# Fitting an antibody to a charged and aromatic cupin surface

The target, a cupin domain-containing protein from Pseudomonadota, posed a problem of mixed chemistry. Its site interleaved aspartates and arginines with aromatic rings, across both strands and loops. An antibody Fv had to pack against those rings while finding partners for the polar groups it took out of water.

Target sequence: MERSDLIFTDDARVAIITMSAGEESPWHHHTHVAKNIVCLSGNIVLQYGLQKTRVSLSPGQIHPIPPRVIHKLINSEKEPSSYLLIQKGSYDFVPSD

Starting Fv: VH: QVQLVQSGAEVKKPGSSVKVSCKASGYTFTSFHMHWVRQAPGQGLEWIGYIYPGDGDTEYNQKFKDKATITADESTNTAYMELSSLRSEDTAVYYCARFGRVSGYWGQGTLVTVSS VL: DIQMTQSPSTLSASVGDRVTITCSASSSVEYVHWYQQKPGKAPKLLIYTTSNLKSGVPARFSGSGSGTEFTLTISSLQPDDFATYYCHQFQTPPYTFGQGTKVEVK

Binder residues are marked HC (heavy chain) or LC (light chain), and unmarked residues belong to the target. Numbering is sequential along each chain, rather than by an antibody scheme. Each step modified the incumbent, the best design up to that point. All structures and outcomes were model predictions, untested by experiment.

## 1. HC R101F

Predicted affinity decreased sharply with HC R101F. In CDR-H3, the arginine had packed against F8, T9, R13 and Y91 and hydrogen-bonded to Q87 and the backbone of T9 and A12. Phenylalanine kept only the packing with F8 and Y91. The polar network was probably worth more than any relief from the nearby positive charge of R13.

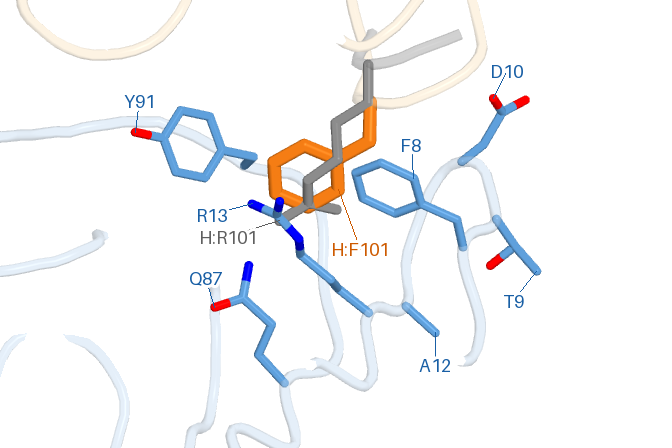
HC R101F beside F8, T9, A12, Q87 and Y91, with the old side chain gray, the new one orange and target residues blue. These views use one predicted model apiece and draw its polar contacts as dashes; the description keeps to bonds found in a majority of the models.

## 2. HC F32Y/LC K54Q

HC F32Y/LC K54Q outperformed the starting design in silico and became the incumbent. In CDR-H1, phenylalanine had rested against D10 and D11. Tyrosine kept the D11 packing and added a hydrogen bond to it, as suits a hydroxyl facing an aspartate. LC position 54 had no stable target contact before or after, making tyrosine the likelier contributor, although neither replacement was tested alone.

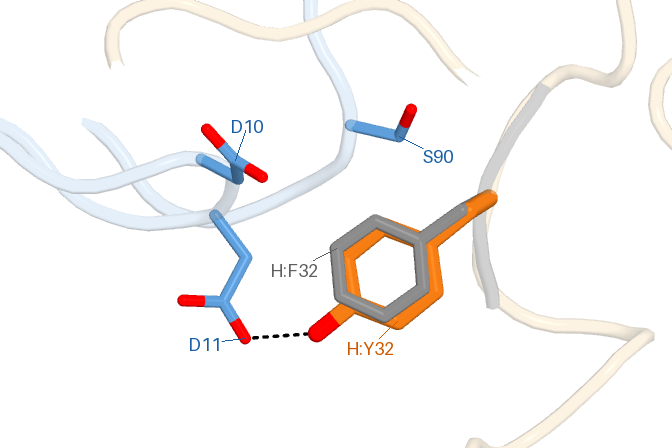
HC F32Y near D10, D11 and S90.

## 3. LC T49L

LC T49L caused a large decrease in predicted affinity. Both side chains packed against F8 from CDR-L2, but with leucine, HC R101 lost its T9 contacts and its packing on R13. The extra bulk may have disturbed the fit of CDR-H3, which shared F8.

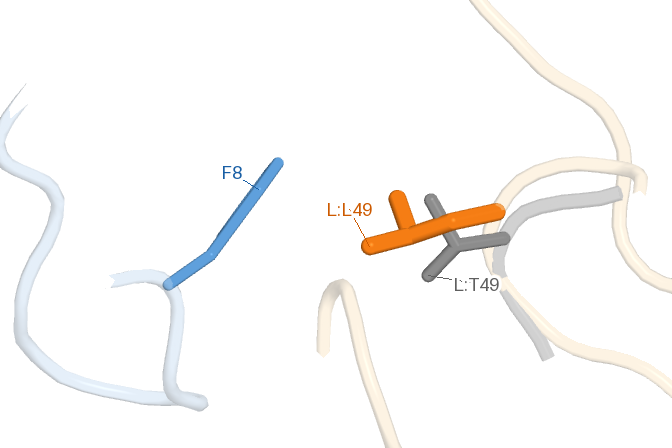
LC T49L next to F8.

## 4. HC Y32T/LC E30D

The pair HC Y32T/LC E30D underperformed the incumbent in silico. Threonine gave up the D11 contacts and merely grazed S90. In CDR-L1, aspartate preserved the glutamate's salt bridges to R3 and R13. The lost reach toward D11 therefore seemed the likelier cause.

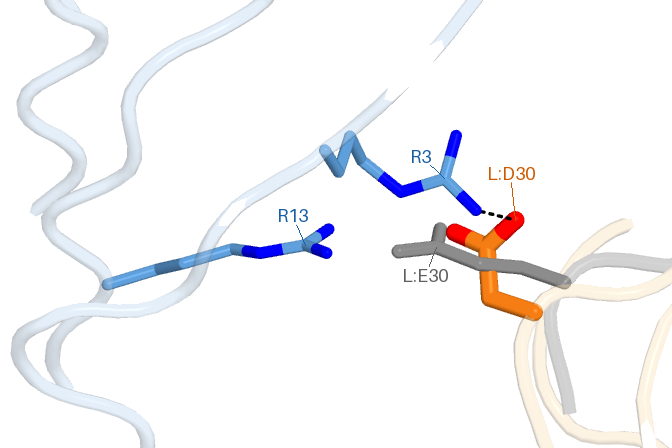
LC E30D facing R3 and R13.

## 5. LC Y95W

With LC Y95W, predicted affinity was essentially unchanged, and the incumbent stayed. The CDR-L3 tyrosine had hydrogen-bonded to the F93 backbone, whereas tryptophan only brushed that residue. LC F90 and LC Q91 also lost contact with Y91, while HC R101 gained it. The tyrosine's hydrogen bond appeared dispensable.

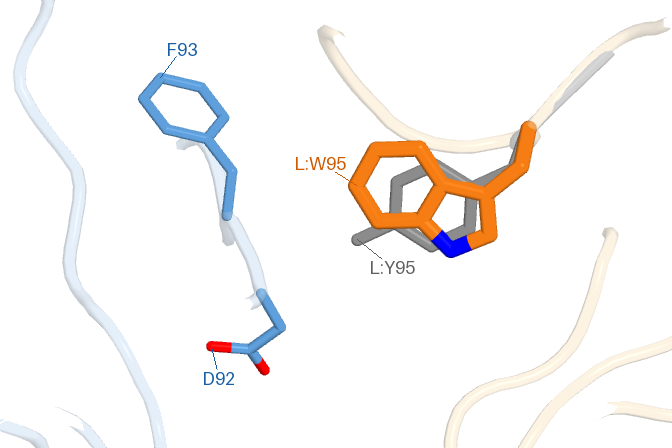
LC Y95W near D92 and F93.

## 6. LC T49I/LC Y95F

Predicted affinity decreased for LC T49I/LC Y95F. Isoleucine still packed against F8, but HC R101 lost its T9 packing, as it had with leucine. Phenylalanine, lacking a hydroxyl, dropped the F93 hydrogen bond and only skimmed Y91. Crowding near F8 was a plausible cause, though the two effects could not be separated.

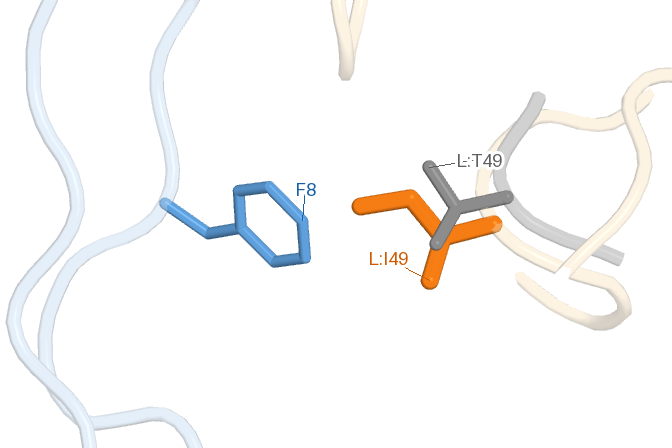
LC T49I against F8.

## 7. HC R101W/LC E30G

In silico, HC R101W/LC E30G underperformed the incumbent. Tryptophan packed against F8, R13 and Y91 but lacked the arginine's hydrogen bonds to T9, D10 and Q87. Glycine removed the salt bridges to R3 and R13, although LC Y31 gained a hydrogen bond to R3. Either loss of polar contacts could have been responsible.

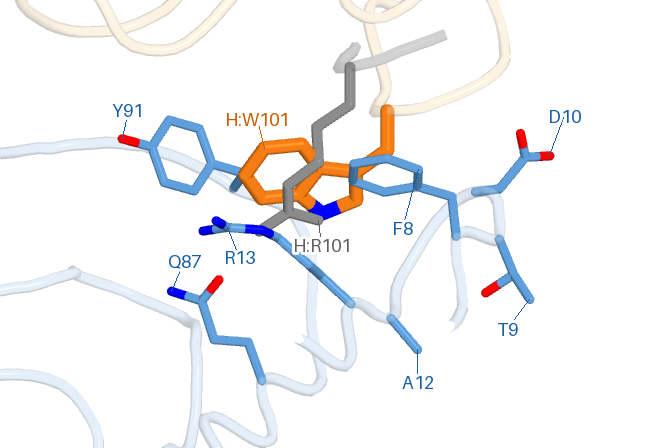
HC R101W among F8, T9, D10, R13, Q87 and Y91.

## 8. HC Y52S

Replacement HC Y52S decreased predicted affinity. The CDR-H2 tyrosine had packed against target H32, and serine both kept contact and added a hydrogen bond. However, HC Y32 lost D11, and HC H33 lost its hydrogen bond to T31. The tyrosine ring may have helped seat neighboring CDR-H1.

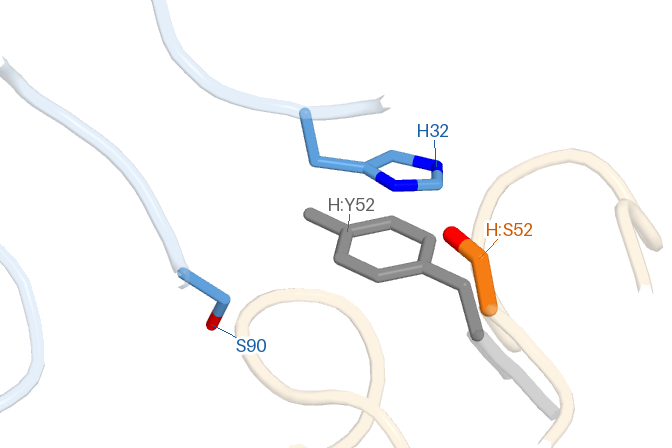
HC Y52S near target H32 and S90.

## 9. HC Y52R

HC Y52R underperformed by a wide margin in silico. Arginine also packed against target H32, yet HC H33 lost its hydrogen bond to T31 and its backbone bond to S90. A long, flexible cation was apparently a poor substitute for the rigid ring.

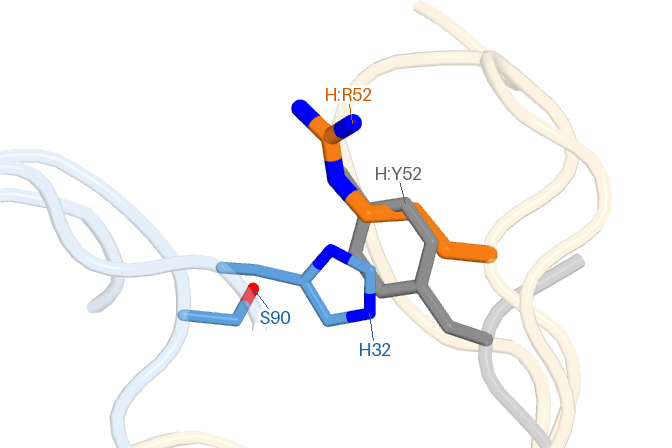
HC Y52R beside target H32 and S90.

## 10. HC H33A/LC E30S

A steep decrease in predicted affinity followed HC H33A/LC E30S. The CDR-H1 histidine had hydrogen-bonded to T31 and S90 and packed against target H32, S90 and D92, while the glutamate had paired with R3 and R13. Neither small replacement held a lasting contact. With both polar anchors removed together, their separate costs remained unknown.

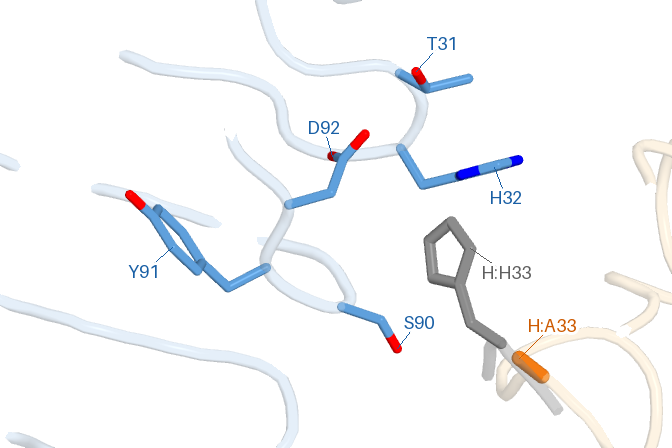
HC H33A near target T31, H32, S90 and D92.

## 11. HC H33D/HC R101W

HC H33D/HC R101W greatly underperformed the incumbent in silico. The complex could not be modelled reliably, so no new contacts could be read. Both original residues had been centers of hydrogen bonding, and an aspartate near D92 might also have been repelled, but this was conjecture.

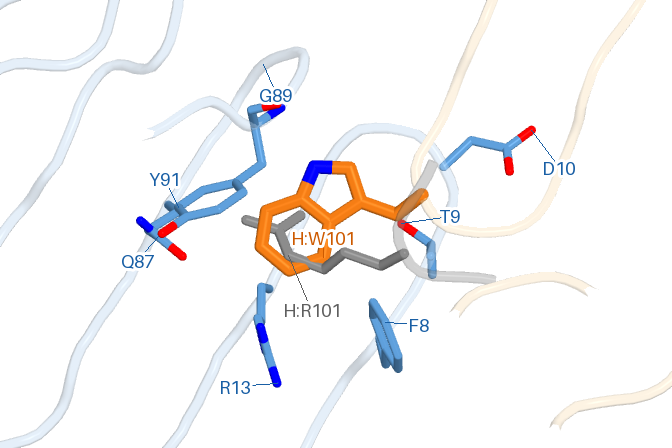
HC R101W with F8, T9, D10, R13, Q87 and Y91.

## 12. HC Y52Q/HC D57K

Predicted affinity decreased markedly with HC Y52Q/HC D57K. Glutamine kept the packing on target H32, but HC H33 lost its hydrogen bonds to T31 and S90. Lysine replaced the incumbent's salt bridge to R68 with an encounter between positive charges. Ring loss and repulsion could each have contributed.

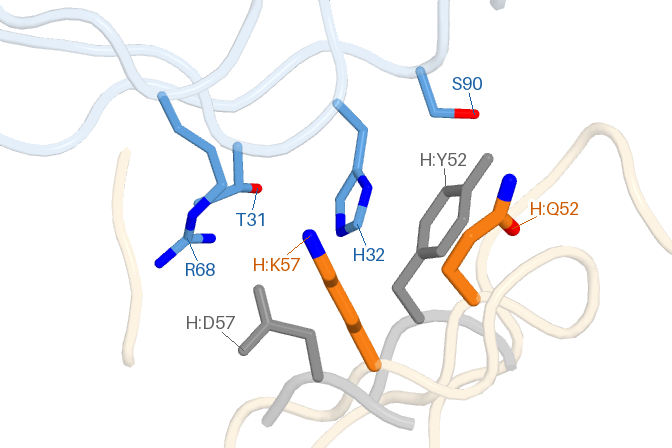
HC Y52Q/HC D57K near target T31, H32, R68 and S90.

## 13. LC Y95T

LC Y95T increased predicted affinity and was carried forward. Threonine gave up the F93 hydrogen bond and made no persistent target contact. Instead, LC Q91 formed a backbone-to-backbone hydrogen bond with F93, and HC H33 bonded to target H32, while HC H33 and HC Y50 let go of D92. The smaller side chain may have let CDR-L3 settle against the target loop in a way the aromatic residues had not.

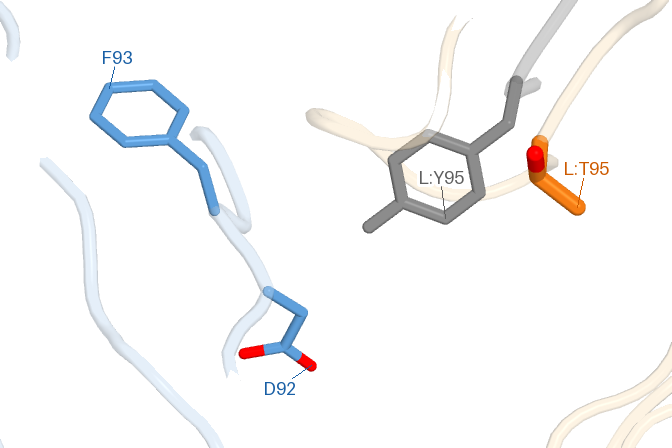
LC Y95T near D92 and F93.

## 14. LC Y31H

LC Y31H outperformed the incumbent in silico and replaced it. The CDR-L1 tyrosine had packed against F8, which histidine scarcely reached, and LC P93 lost its packing on V94. Less bulk near F8 might have helped, but the contacts did not explain the gain.

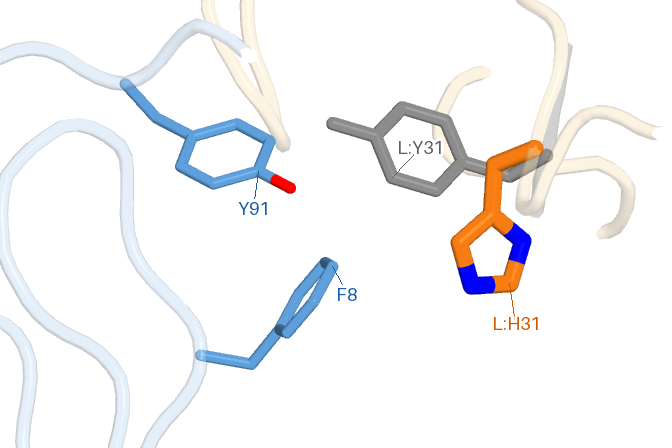
LC Y31H near F8 and Y91.

## 15. HC Y52Q

On its own, HC Y52Q brought a large decrease in predicted affinity. Glutamine still packed against target H32, but hydrogen bonds from HC H33 to T31 and S90, and from HC Y32 to D11, were lost. Every replacement at this position had cost the T31 bond, suggesting a supporting role for tyrosine. The loss in step 12 therefore could not be pinned on HC D57K.

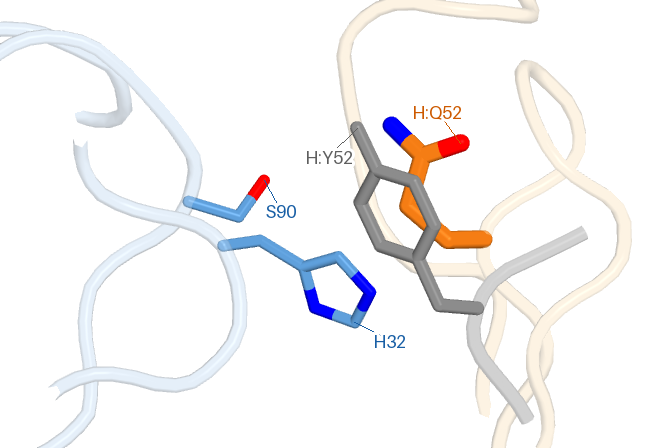
HC Y52Q next to target H32 and S90.

## What the predictions favored

The best design, from step 14, carried HC F32Y/LC Y31H/LC K54Q/LC Y95T. It far outperformed the start in silico, with a confidently modelled interface.

Final Fv: VH: QVQLVQSGAEVKKPGSSVKVSCKASGYTFTSYHMHWVRQAPGQGLEWIGYIYPGDGDTEYNQKFKDKATITADESTNTAYMELSSLRSEDTAVYYCARFGRVSGYWGQGTLVTVSS VL: DIQMTQSPSTLSASVGDRVTITCSASSSVEHVHWYQQKPGKAPKLLIYTTSNLQSGVPARFSGSGSGTEFTLTISSLQPDDFATYYCHQFQTPPTTFGQGTKVEVK

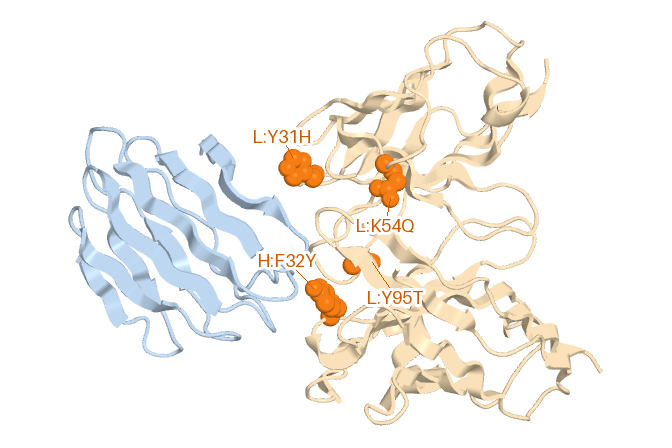
The whole final complex, with the target pale blue, the binder pale orange and side chains that differ from the start as orange spheres.

The predictions favored a polar core. Arginine at HC 101 bonded to Q87 and the backbone of T9 and A12, while histidine at HC 33 linked target T31, H32 and S90. Tyrosine suited HC 32, where its hydroxyl reached D11, and HC 52, where its ring lay against target H32. Complementary charges persisted around this core: HC R98 met D10, HC D55 met R68, and LC E30 met R3 and R13.

On the light chain, the models preferred modest side chains, with threonine at LC 49 and LC 95 and histidine at LC 31. They argued against aromatics at HC 101, larger aliphatic residues at LC 49 and removal of the ring at HC 52. Less conclusively, because these came only in pairs, they disfavored replacing HC H33, removing the acid at LC 30 or placing a positive charge beside R68.